Scientist: The target is CpdA, a 3'5'-cyclic adenosine monophosphate phosphodiesterase from Gammaproteobacteria: MRITLQIIHLTDLHLRADADARLHGWLVEDAFQRVLAAALEALPRPDAIVLGGDLVDDESVRGYKRLDSTLARLPCPVLAMAGNHDDPLRMAQTLEHAVVHERLRVGEWQLMALDSHINGSEAGELGGQQLERLDGWLAENTAPTLIFVHHPPIDVGAAWIDAIGLHDRDALERVVAGRAHVKAVLCGHAHQAAELDFADRPCLVTPSTMRQFAPGAHSFTDDPARAPGYRLIEIAADQSFETTVKRVRSATAACG

The starting minibinder is: MRNLTPAERLYNSALTLMWWYAGEPEFDDEELAVRLARRHGVSLEEMRELVRAIRAYVEAERRR

Co-folded model of the target and the binder:
């Protein structure tokens, strides 16, 4: 396979206003920085970095400003989207070094970031206006496309996570169905690695840069045996692609 | 959960966030109450009462 593009997918960072904040033993900023550093050590010049939502846990402007200062130093374009913990308006207003909830051209490919955040719920929804916009984007340009959305559009198999999934997944499926140039949907939210099927193409769930959740659990359950990670997406000249979940064991030093 | 009422959505949101923060010494329940009140458009007093009840429930479940 002759690789022509390499994309890094990071998600569920859960940063807070204070850089020293801990969540369940995790220094969340340190965990994120360690995962990012490991990814860039392995791949110093990615073609893009995609941030999959739940970037700031407490909706703080300070959290978004500190994230943005990290993004300013990155060697590539950044695509970002909101998760259920985020404030999408503060994200869009504060992240100057990312494209937020838009499309990003990477070589001959399109990356599209959707906003599944809804006010008043931990579940997700895209909404009719956004779905109409997505349909228009896909009609305008039939280049091979990756869609990124924080909430998985299919059950991951953990009941408590699936209870707060994407509400209008059937509408998303209708937009994507019959559009062969949509090659995969990538998401976060579940804090686990998964490869599922949605609309007859891969649906790829990327683990968190900090706390992980147990696959298959009926109720809220951590997976302390799994290290933080990210997903590497590798695209070949023939438009085939492969992905690899990378676990960053050095990031476990952020937990204590 | 596609057909949850607004009250059920509020309860599920509060419960999900309480489990996310349970046992975290730096987390303040007032932060959660303020967030829920703002996000759901309901009174802060009602959210303080809800958060108190949900905290008690989650802590009881953690001890089992």

Colleague: Every structure and effect here comes from computation, not measurement.

Scientist: The first round is S13N, in binder helix 1, where serine hydrogen-bonds to target E122. What happens?

Colleague: It is predicted to bind better and becomes the incumbent. Asparagine hydrogen-bonds to the target backbone at G120 and E122 and rests against S121, so its longer amide probably suits that loop. Binder T16 and W20 also gain packing, while binder E31 and R38 lose salt bridges.

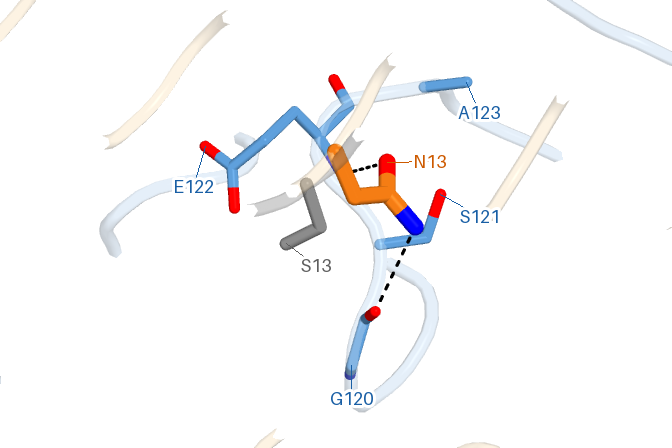
S13N beside target G120, S121 and E122, with the old side chain gray, the new one orange and target residues blue. In every panel, a dashed line is a polar contact in that particular model; the description keeps to bonds found in a majority of the models.

Scientist: What about T16I? This threonine lies against target E122 and I164.

Colleague: That is a predicted loss, so threonine stays. Isoleucine keeps both contacts and adds target W160, which leaves the result unexplained.

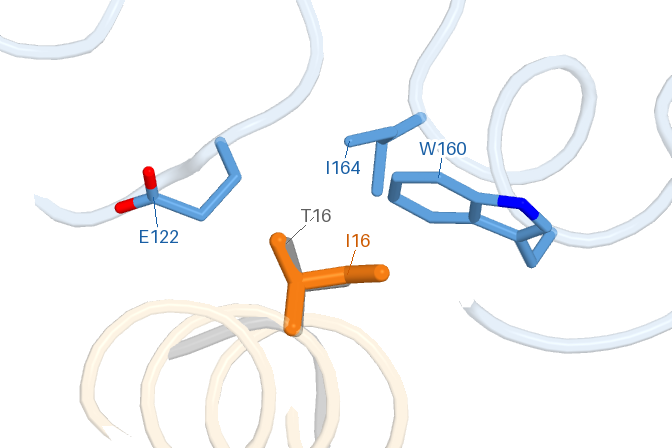
T16I with target E122, W160 and I164.

Scientist: G23D changes a binder loop glycine with no steady target contact. Does it matter?

Colleague: Predicted binding is essentially unchanged, and the incumbent stands. Aspartate only grazes target H24, while binder E24 loses its hydrogen bond to that residue's backbone.

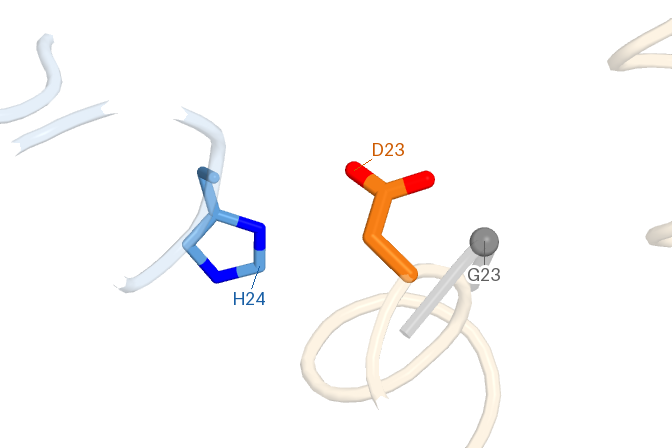
G23D near target H24.

Scientist: And F27I+D28M, in helix 2, where neither original residue consistently touches the target?

Colleague: The pair is expected to enhance affinity and is carried forward. The pose shifts, with methionine brushing target R16 and L23 and isoleucine making no steady contact. Binder E31 regains its salt bridge to target R16, though binder N13 loses some loop contacts. Reseating may explain the gain, but neither change can be credited alone.

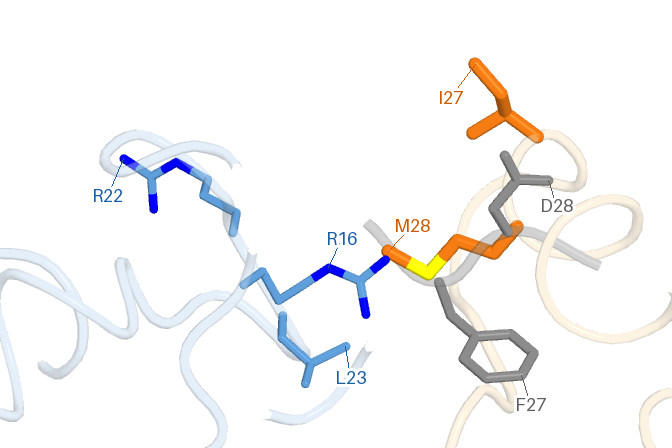
F27I+D28M near target R16, R22 and L23, with the old binder laid onto the new pose.

Scientist: N13S restores serine where asparagine now sits against target G120. How does it fare?

Colleague: It is predicted to bind far worse, so asparagine remains. Serine has no steady contact, and binder T16, L17 and W20 each lose some packing. As in the first round, asparagine seems to seat helix 1 better.

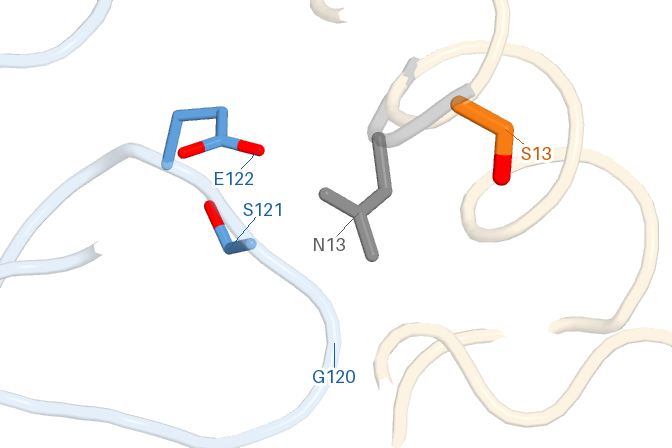
N13S with target G120, S121 and E122.

Scientist: Take Y21F+R38V. The tyrosine touches target L23 and hydrogen-bonds to target D57; the arginine pairs with target E59, near target R90.

Colleague: Predicted binding is sharply reduced, and the pair is dropped. No reliable pose emerges. Phenylalanine lacks the hydroxyl that bonds to target D57, a plausible cause, but valine could also contribute.

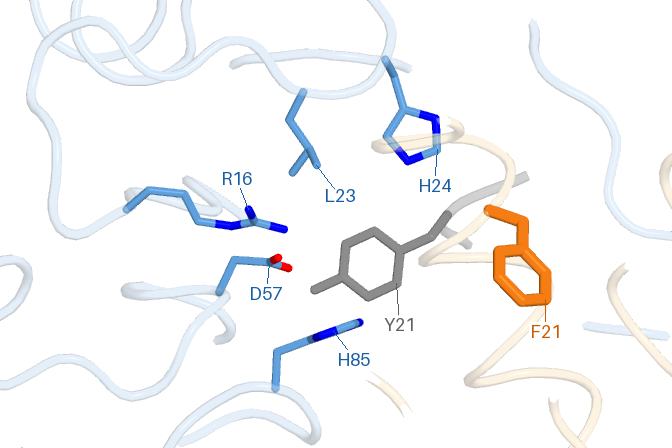
Y21F with target L23, H24, D57 and H85.

Scientist: What does W20E do? The tryptophan nestles among target H14, H24, H85, H191, M210, R211, F213 and F220. It hydrogen-bonds to target D57, with backbone bonds to H24 and R211.

Colleague: It brings a large predicted loss, so tryptophan stays. Glutamate hydrogen-bonds to target H85 and touches F220, but sits near the target's acidic D57 and E122. It probably underfills the pocket while adding repulsion.

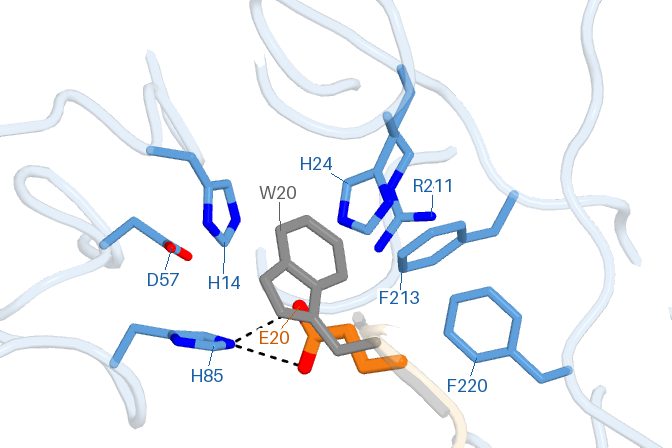
W20E among target H14, D57, H85, F213 and F220.

Scientist: In E24R+E31L, binder E24 starts against target L23 and H24, hydrogen-bonding to the histidine's backbone and side chain. Binder E31 forms a salt bridge with target R16. What follows?

Colleague: The pair is expected to reduce affinity greatly and is discarded. The binder cannot be placed with confidence. Removing both acids may undo two attachments, though their shares are unknown.

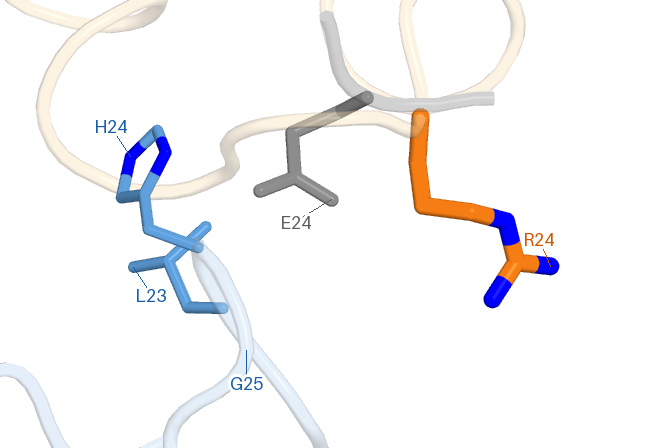
E24R near target L23, H24 and G25, laid onto the earlier design's pose.

Scientist: How about R9N+E24S? The arginine skims target N119 and G120, and the glutamate holds target L23 and H24.

Colleague: Predicted binding falls steeply, leaving the incumbent in place. There is no dependable pose to inspect. Serine may be too short to replace glutamate's bonds, but its effect is not isolated.

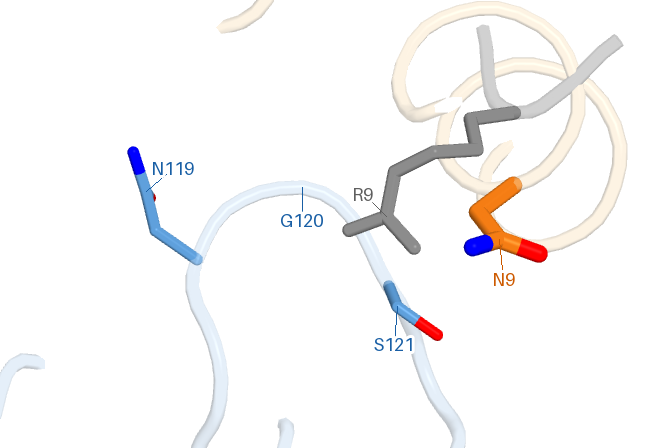
R9N near target N119, G120 and S121, laid onto the earlier design's pose.

Scientist: E31K alone changes the binder's salt-bridge partner for target R16. What is the prediction?

Colleague: A large predicted loss, and glutamate is retained. Lysine finds no steady partner, and binder N13, T16 and W20 lose contacts. A positive side chain probably suits the target's arginine poorly.

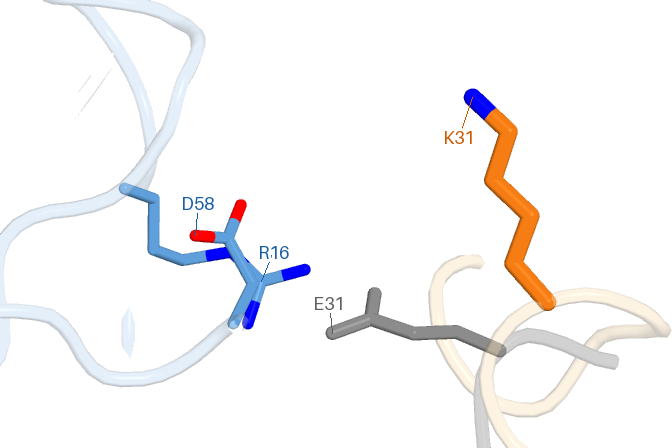
E31K with target R16 and D58.

Scientist: Consider M1T+R39E. The methionine grazes target H167. The arginine forms salt bridges with target E59 and E122, hydrogen-bonds with target N84 and N119, and touches G120.

Colleague: Together they are predicted to diminish binding severely and are not kept. The pose is uncertain. Reversing a charge between two target acids is the likelier cause, though the changes are not separated.

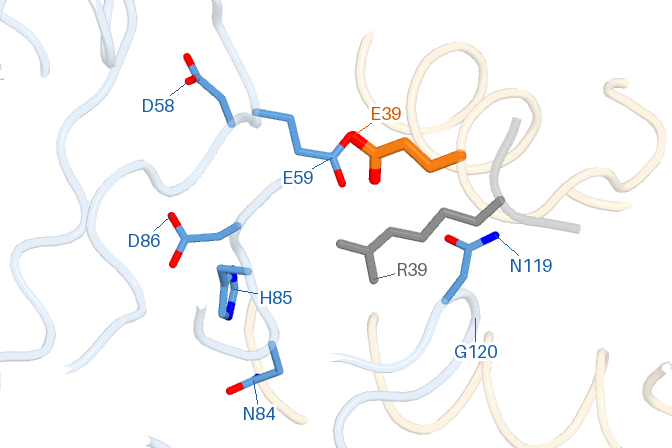
R39E near target E59, N84, N119 and G120, laid onto the earlier design's pose.

Scientist: And E31R, again replacing the glutamate paired with target R16?

Colleague: It is predicted to bind much worse, so the incumbent holds. Arginine makes no lasting contact, and binder N13 and T16 lose packing. Like lysine, it suggests that positive charge is unwelcome here.

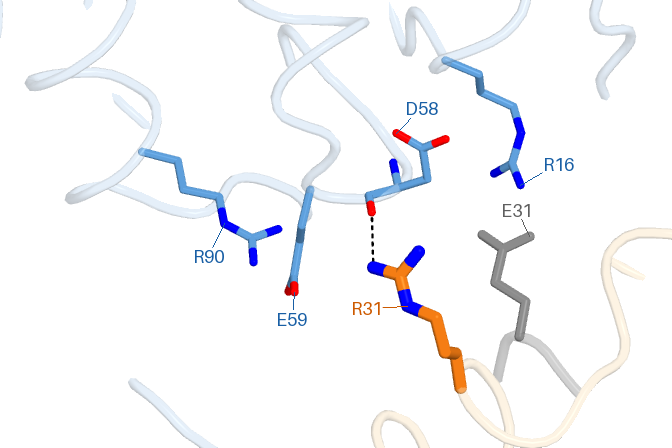
E31R with target R16, D58, E59 and R90.

Scientist: R9M+R38N replaces one arginine skimming target N119 and G120, and another paired with target E59 near R90. What results?

Colleague: Predicted binding is about the same, and the pair is not adopted. Methionine brushes target G120, while asparagine has no steady contact. The lost salt bridge seems dispensable, perhaps because repulsion from target R90 offsets it.

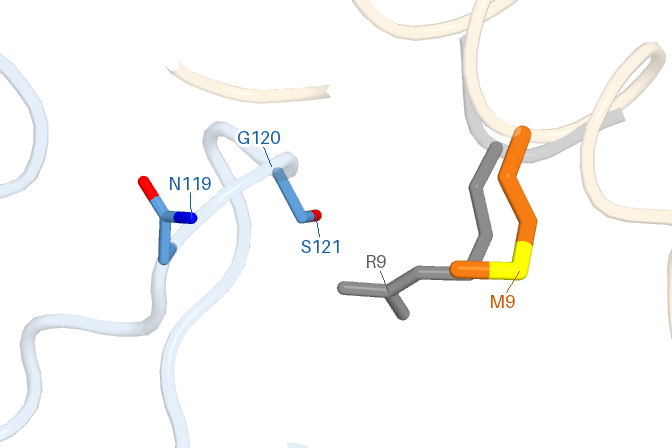
R9M with target N119, G120 and S121.

Scientist: What of R9N+E24N? Again the arginine lies lightly on target N119 and G120, and the glutamate bonds to target H24.

Colleague: This is expected to reduce affinity sharply and is set aside. No trustworthy pose appears. Binder position 9 tolerates methionine, which points toward the lost glutamate, but R9N occurs in both this pair and the E24S pair and could itself be harmful.

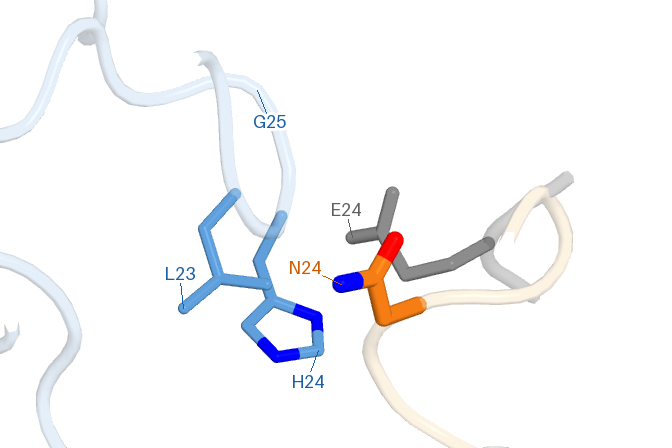
E24N near target L23, H24 and G25, laid onto the earlier design's pose.

Scientist: A22T alters a binder loop alanine that just reaches target H24. How does it compare?

Colleague: Predicted binding is reduced, so alanine stays. Threonine touches that histidine just as lightly, and binder N13 even gains contacts. The contacts do not explain this loss.

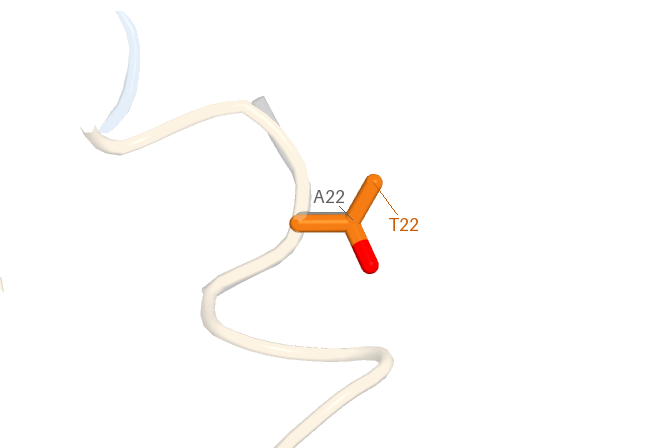
A22T, with no target residue close enough to draw.

Scientist: Then M28V+E31D? The methionine brushes target R16 and L23, and the glutamate pairs with that same arginine.

Colleague: The predicted loss is large, and neither is kept. Both new residues lack steady contacts, and helix 1 loses packing. Aspartate keeps the charge but may be too short to reach, although valine may share the blame.

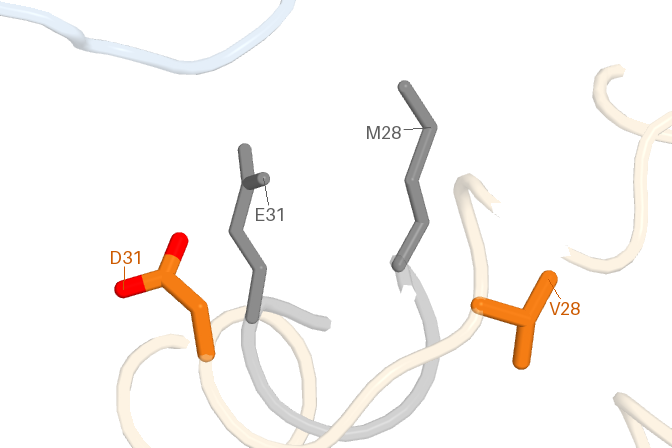
M28V+E31D, with the old binder laid onto the new pose and no target residue close enough to draw.

Scientist: E31Q+R38K changes the binder's salt-bridge partners for target R16 and E59, respectively. What happens?

Colleague: Predicted binding hardly moves, and the incumbent remains. Glutamine hydrogen-bonds to target R16, while lysine loses the E59 bridge and stays near target R90. Reach and hydrogen bonding may matter more than negative charge at binder position 31.

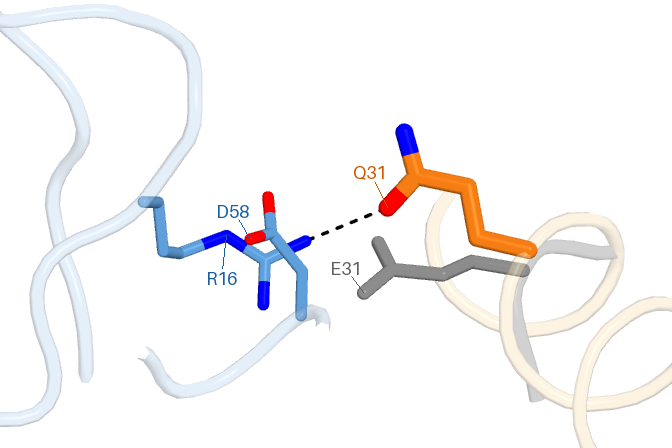
E31Q with target R16 and D58.

Scientist: L4E+M18G changes a loop leucine and a helix 1 methionine, neither in steady contact with the target. What is the effect?

Colleague: The pair is predicted to boost binding and joins the incumbent. Neither new residue makes steady contact. Binder I27 now meets target R16, and binder E24 loses its bond to the side chain of target H24. Any benefit seems indirect and cannot be assigned to either change.

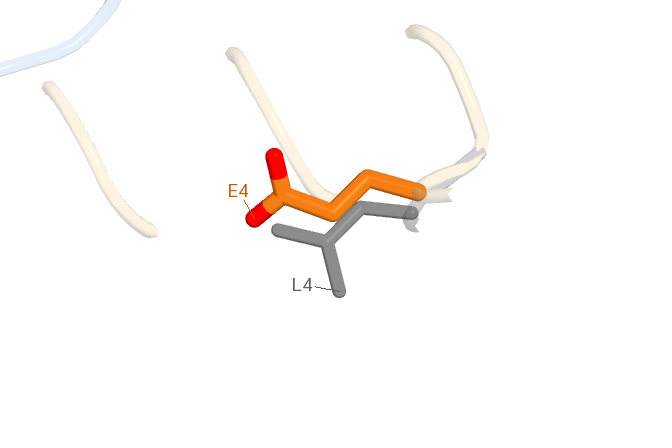
L4E, with no target residue close enough to draw.

Scientist: Which design is best overall?

Colleague: The one carrying L4E+S13N+M18G+F27I+D28M, predicted to bind far better than the start, with a confidently modelled interface: MRNETPAERLYNNALTLGWWYAGEPEIMDEELAVRLARRHGVSLEEMRELVRAIRAYVEAERRR

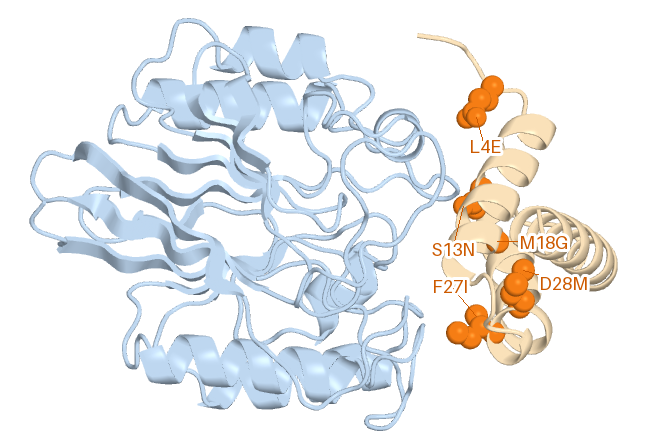
The final complex, with the target pale blue, the binder pale orange and side chains that differ from the start as orange spheres.

Scientist: So what does this target want from a binder?

Colleague: The predictions favor tryptophan at binder position 20 to fill the histidine-rich pocket, and asparagine at 13 against target G120. Binder position 31 needs a long hydrogen-bond acceptor, glutamate or apparently glutamine, facing target R16. Paired changes suggest, less firmly, keeping binder Y21 for target D57, binder E24 for target H24, and binder R39 between target E59 and E122. Binder positions 9 and 38 accept some substitutions.

On the binder, the predictions disfavor glutamate at 20, positive charge at 31, serine at 13, isoleucine at 16 and threonine at 22, and probably also an acid at 39 or a shortened side chain at 24 or 31.